The target is a bacterial cupin type-2 domain-containing protein. Its site spans a set of beta strands, their proline-rich loops and a neighboring helix.

Target sequence: MGMAYKTQESAEALWVIRDKVQFMGEVPEMGLSVLEVTVPPGSGTPPHKHQSIEIFRVLSGEITFTLFDSAPPTQIVAHAGDVLTLRSYQPHNYVNTGTLPAQMLSIVENSMSRFFRDLGHTEVPPAGPPSNEEIEAVMAACQRHGIEILNI

Starting minibinder, 72 residues: MKQTKMSKKEFLEFLKNIPEWVREQLKNQMGEEFEDVLEKTPEKDLEVYLNDDGIVLVLFKDKFPVIFRVKR

This is the structural model for those sequences.
């Protein structure tokens, strides 16, 4: 296989609830996907865990990560340049607690990419919090893809 | 990464003096009547933490956590 190259402008994009997920590349022999995720202010994930590891590098803005494997949970405000690595099944969430969109590089296992493709839409979502229907769709997709939503 | 735990009473007092940009975060996550929701939540079902970066974490027994910034 030759070298793969992708510009952000040419990358396939899907919206997963309110976050934009761009598919920047793959390393198939390692089962990894390289993503860029754009997170609007106030957007984030519920507490969850999954088999896929995740590596995040914040490219712009800030993201608050919460790790639920301790009591009380550990919170980390990651800024541009910072890296967070999440082990398989490490319970976590993130929220953009800033006032500007945040962008981060995300490296995940392909099982997580399949989840994003199953749930993602090509159309720009409405502003504001997700509807009950959108939440139900997330819960169903999580169940199909082995993503455990946590009641912490 | 230093966190300070707040009692329910301390948290409700804290909320009385928050600026609108903080209040808006709570409204967006909990609705317009977030103060009433918090008032009715028993102490044993609520944990509140504030960290050095000005991030508040509110843990509930039966709801997803609420996470918001109080310092710009």
């Amino acid at each position: 296989m030759g070298m793969a190259y992708k510009t952000q402008e040419s990358a396939e994009a899907l919206w997963v609830i309110r976050d934009k997920v761009q598919f920047m590349g793959e390393v198939p022999e390692m089962g990894l996907s390289v993503l860029e995720v754009t997170v609007p202010p106030g957007s984030g994930t519920p507490p969850h865990k999954h088999q896929s590891i995740e590596i995040f590098r914040v490219l712009s803005g800030e993201i608050t990560f919460t790790l639920f494997d301790s009591a009380p949970p550990t919170q980390i405000v990651a800024h541009a340049g910072d890296v967070l690595t999440l082990r398989s099944y490490q319970p976590h969430n993130y929220v953009n607690t800033g006032t500007l969109p945040a962008q981060m590089l995300s490296i995940v296992e392909n099982s997580m990419s399949r989840f994003f493709r199953d749930l993602g839409h090509t159309e720009v979502p409405p502003a504001g919090p997700p509807s009950n229907e959108e939440i139900e769709a997330v819960m169903a997709a999580c169940q199909r893809h082995g993503i455990e939503i946590l009641n912490i | 990464m230093k966190q300070t735990k707040m009692s329910k009473k301390e948290f409700l007092e804290f909320l009385k003096n928050i600026p609108e940009w903080v209040r808006e975060q709570l409204k967006n996550q909990m609705g317009e009547e977030f103060e009433d929701v918090l008032e009715k939540t028993p102490e044993k079902d609520l944990e509140v933490y504030l960290n050095d970066d000005g991030i508040v974490l509110v843990l509930f027994k039966d709801k997803f956590p609420v996470i918001f910034r109080v310092k710009r």

Every structure and outcome here comes from computer modelling, not measurement. Each design mutates the template, meaning the best binder so far. Residues belong to the binder unless marked as the target's.

## Design 1

What happens with F60->V in strand 3, K61->T in the following loop and I67->H in strand 4?

Prediction: The modelled interaction gets weaker. I67 rests on target V95, while F60 and K61 only graze the target. Polar histidine may suit that valine poorly, but the variant has no reliable pose to separate the effects.

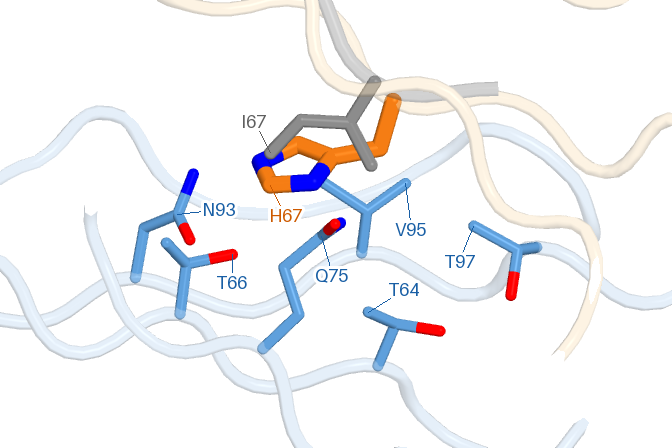
I67->H near target V95, with the old side chain gray, the new one orange and target residues blue. Throughout, dashed lines are the polar contacts of just the one model drawn; only those that persist from model to model count as bonds in the text.

## Design 2

What does L59->R do in strand 3?

Prediction: The modelled interface improves greatly, making this the template. Leucine lies against target P73, whereas arginine reaches target I152. Helix 2 gains contacts with target P41, G42 and T97, while Q3, Y49 and D53 lose contacts elsewhere. The benefit may come from the whole binder settling differently.

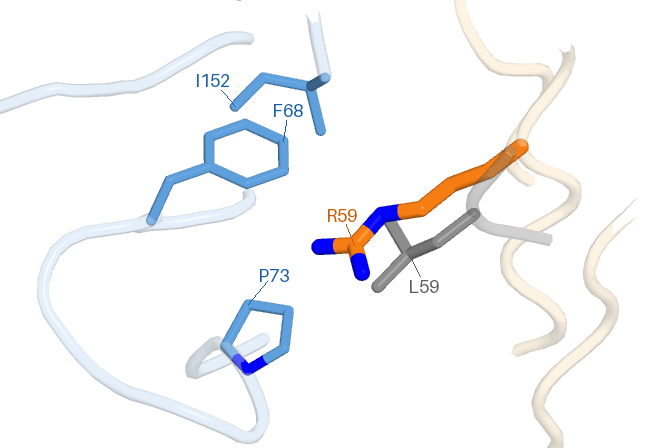
L59->R with target F68, P73 and I152.

## Design 3

Suppose we combine W21->F in helix 2 with I55->A and R59->L in strand 3?

Prediction: The complex is expected to be strongly destabilized. Its pose is uncertain, but alanine probably cannot fill I55's place against target T64, Q75 and V77, and the preceding mutation is also undone.

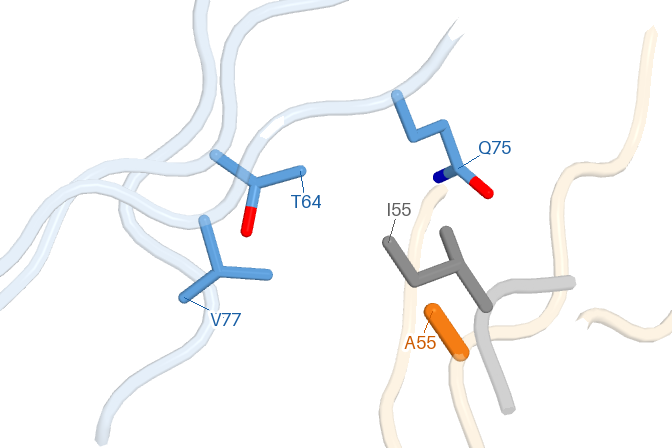
I55->A with target T64, Q75 and V77.

## Design 4

How does the isomer swap I55->L fare?

Prediction: Computed affinity decreases sharply. Leucine keeps target T64 and Q75 but loses target V77, and Q29 leaves target V95. Both isomers are hydrophobic, so shape seems to matter here.

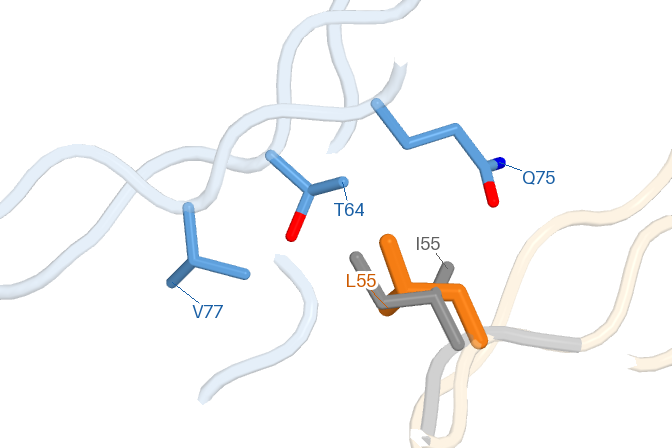
I55->L beside target T64, Q75 and V77.

## Design 5

What about Q3->I in strand 1, with Q25->Y and N28->K in helix 2?

Prediction: The modelled interface deteriorates badly. The original residues meet target P72, T97 and P41, respectively. Larger helix side chains might crowd the target's loops, though no dependable structure shows this.

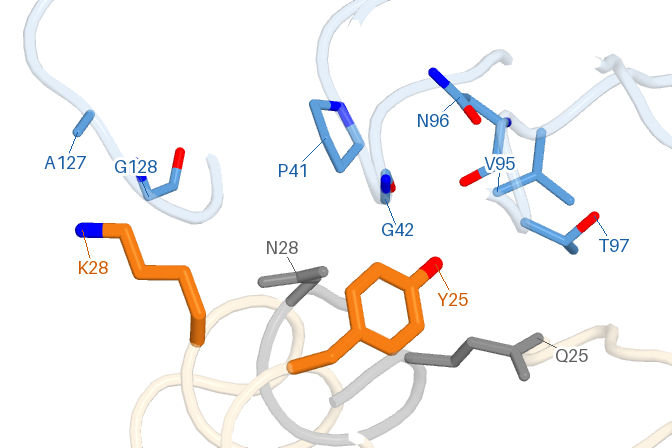
Q25->Y and N28->K, overlaid on the template's pose, near target P41 and T97.

## Design 6

What follows from the loop mutation G31->I?

Prediction: The modelled interaction gets much weaker. Glycine only brushes target P129, while isoleucine covers target P129, P130 and S131. Other contacts rearrange, and N51 loses its hydrogen bond to target Q75. The loop may need glycine's flexibility more than extra packing.

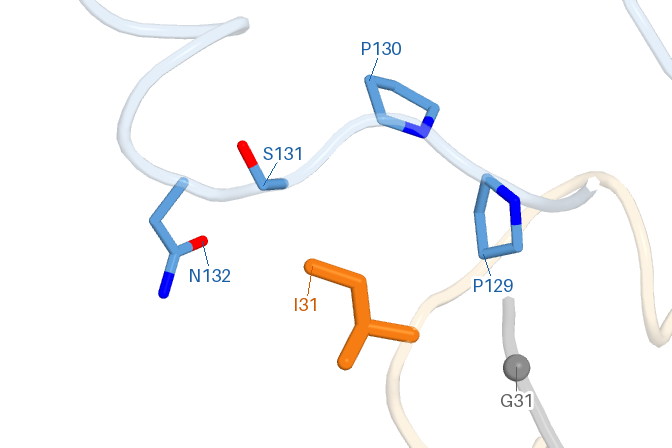
G31->I near target P129, P130 and S131, with the template overlaid on the new pose.

## Design 7

How do M1->N at the terminus, P65->Y in a loop and I67->T act together?

Prediction: They are expected to destabilize the complex. Tyrosine keeps proline's contact with target P47 and adds target F68 and I152, while threonine adds target T64. However, residue 1 leaves target Q75, and F64 leaves target P46 and I149. Those losses may outweigh the gains.

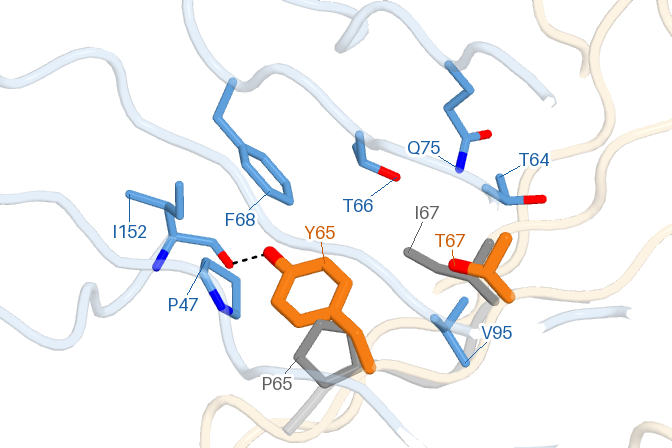
I67->T and P65->Y with target P47, T64, F68, V95 and I152.

## Design 8

And M1->D alone?

Prediction: Modelled affinity decreases steeply. Methionine lies against target Q75, packing that a short, charged aspartate may be unable to supply. The variant cannot be placed with confidence.

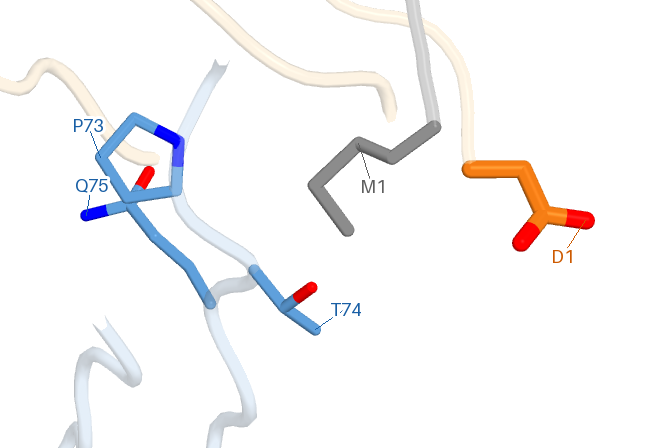
M1->D near target P73, T74 and Q75.

## Design 9

What comes of N28->G, L57->H in strand 3 and R69->E in strand 4?

Prediction: The trio is expected to destabilize the complex severely. R69 forms a salt bridge with target E62 and lies over target V77 and T97. Glutamate would probably repel target E62, but with accompanying mutations and no trustworthy pose, the cause stays open.

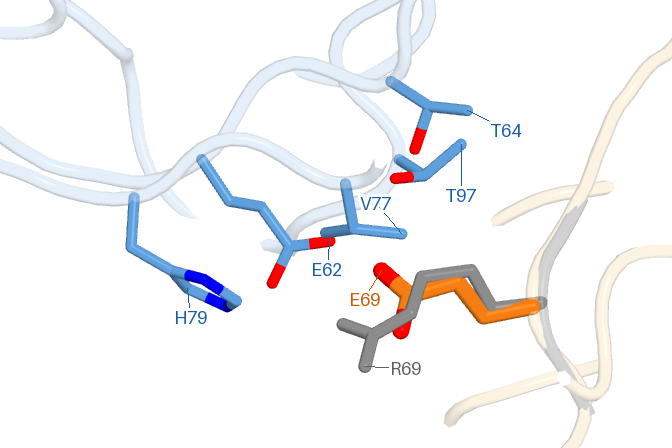
R69->E, overlaid on the template's pose, near target E62, V77 and T97.

## Design 10

Where do W21->F, Q25->N and I67->T take us?

Prediction: Computed affinity increases, and all three enter the template. F21 meets target T99, where tryptophan has no steady contact. N25 stays against target T97, and its shorter amide side chain hydrogen-bonds to the backbone of target N96 and G98. Residue 67 shifts from target V95 to T64. No single mutation can claim the gain.

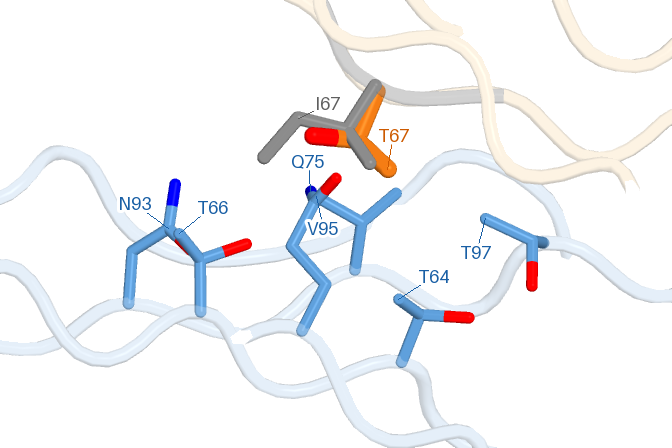
I67->T with target T64, T66 and V95.

## Design 11

What is the effect of I55->Q?

Prediction: The modelled interface deteriorates. Glutamine keeps target Q75 and V77 but loses target T64. Although M1 and N51 gain contacts with target Q75, a flexible polar chain seems a poorer fit than isoleucine.

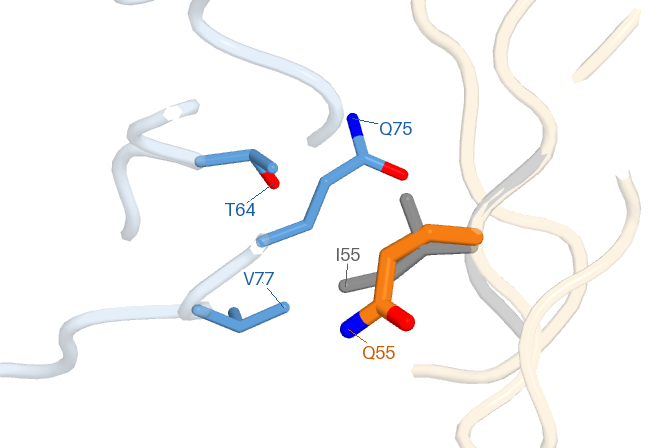
I55->Q with target T64, Q75 and V77.

## Design 12

What if I55->T accompanies the loop mutations T41->V and D62->A?

Prediction: The modelled interaction gets far weaker, and no clear pose emerges. Of these positions, only 55 steadily touches the target in the template, making the smaller, more polar threonine a plausible but unproven cause.

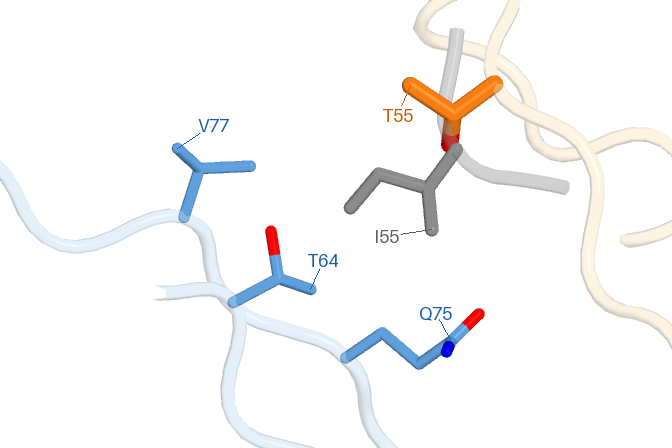
I55->T, overlaid on the template's pose, near target T64, Q75 and V77.

## Design 13

How does I55->A behave by itself?

Prediction: Computed affinity decreases. Alanine scarcely reaches target T64, Q75 and V77, and N25 loses its packing against target T97. A methyl group appears too small for this patch.

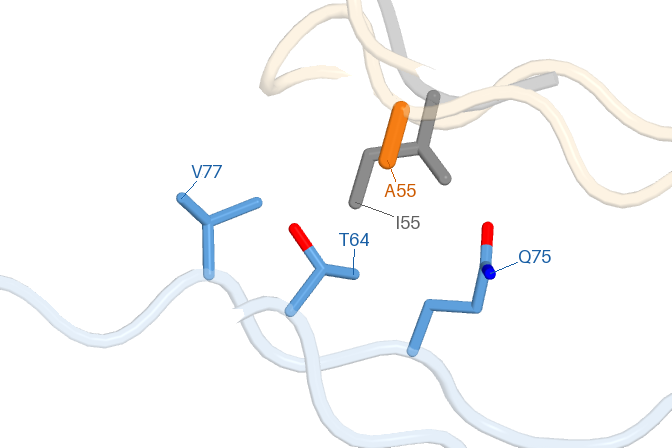
I55->A facing target T64, Q75 and V77.

## Design 14

What happens when N28->L and Q29->Y in helix 2 join R59->E?

Prediction: The modelled interface deteriorates greatly. Leucine cannot make N28's side-chain hydrogen bond to the backbone of target P41. Tyrosine keeps the contact with target G42, and E59 settles on target P73. N25 loses contacts with target N96 and T97, suggesting that the helix sits less well.

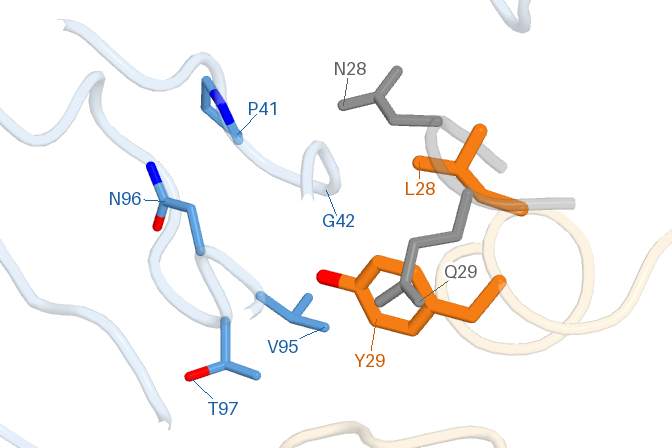
Q29->Y and N28->L near target P41, G42 and T97.

## Design 15

What about N28->R and R59->L with the loop mutation F64->W?

Prediction: Modelled affinity is essentially unchanged, so the template stays. Residue 28 trades its hydrogen bond for packing at target P41. L59 reaches target I152, which R59 by now only skims. Residue 64 exchanges target P47 for I135. Gains and losses may cancel.

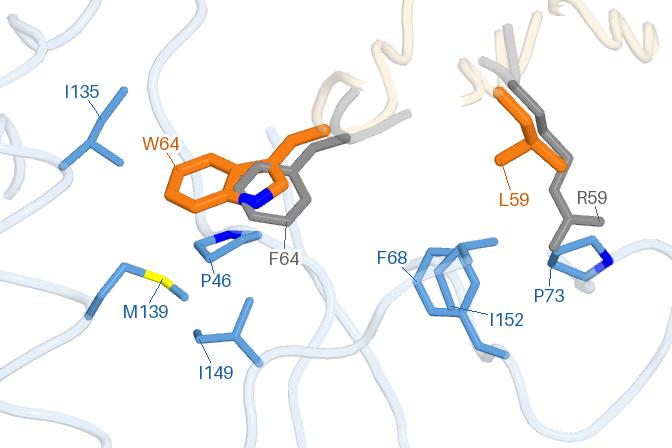
F64->W and R59->L with target P46, I135, I149 and I152.

## Design 16

How does the binder respond to N25->Y, N28->F and P65->Y?

Prediction: A large destabilization of the complex is expected. Aromatic rings replace the amides that bond to the target's backbone, as well as the proline against target P47. Lost bonds or crowding could be responsible, but the pose is unresolved.

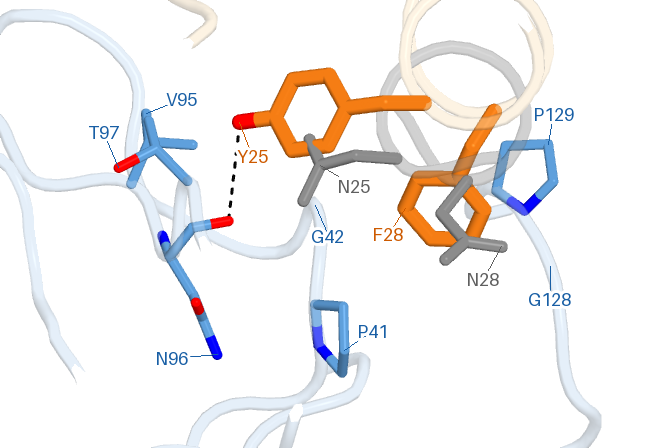
N25->Y and N28->F, overlaid on the template's pose, near target P41, N96 and T97.

## Design 17

Suppose F64->W comes with V22->S in helix 2 and V37->I in helix 3?

Prediction: The modelled interaction gets stronger, and this becomes the template. Residue 64 keeps target P46 and exchanges target P47 and I149 for the target's helical I135, V138 and M139. That hydrophobic surface plausibly suits the larger ring. Residues 22 and 37 make no steady target contact but may contribute indirectly.

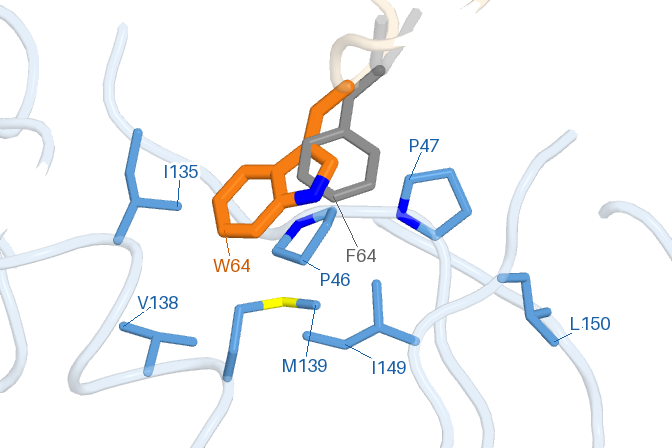
F64->W with target P46, I135, V138 and M139.

## Design 18

What do N28->Q, I55->N and R69->H produce?

Prediction: Computed affinity decreases greatly. Q28 still meets target P41, but N55 retains only target Q75 and H69 only target T97. Losing both the salt bridge and the cover over target V77 probably contributes.

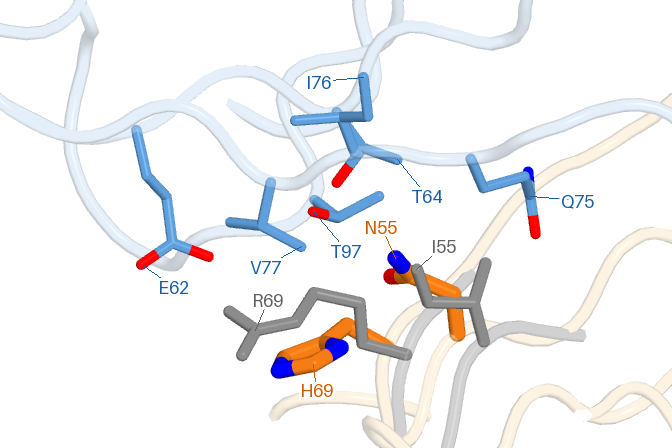
R69->H and I55->N with target E62, T64, Q75, V77 and T97.

## What the target wants

Design 17 is the best overall, with a confidently modelled interface and far higher predicted affinity than the start. It carries W21->F, V22->S, Q25->N, V37->I, L59->R, F64->W and I67->T.

Final sequence: MKQTKMSKKEFLEFLKNIPEFSRENLKNQMGEEFEDILEKTPEKDLEVYLNDDGIVLVRFKDKWPVTFRVKR

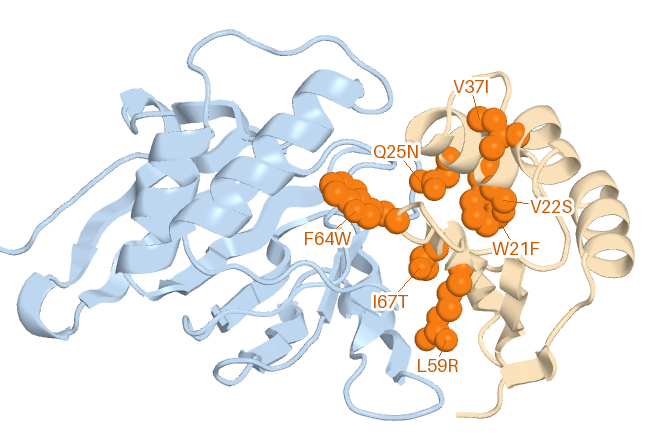
The final complex, with the target pale blue, the binder pale orange and mutated side chains as orange spheres.

On the binder's strands, the predictions favor isoleucine at 55, fitted against target T64, Q75 and V77, and arginine at 69, paired with target E62. Arginine at 59, near target I152, gives the only gain traced to a single mutation, although leucine is tolerated in one later combination.

With less certainty, since these mutations come in groups, they favor a small amide at 25 for the backbone of target N96 through G98, and tryptophan at 64 for the target's hydrophobic helix. M1, Q3, E24, N28, Q29 and P65 supply the surrounding contacts.

The predictions disfavor leucine, glutamine or alanine at 55, aspartate at 1 and isoleucine in place of G31. They also disfavor combinations that remove R69 or put tyrosine at 25 or 65. Extra bulk appears useful only when the rest of the interface stays well seated.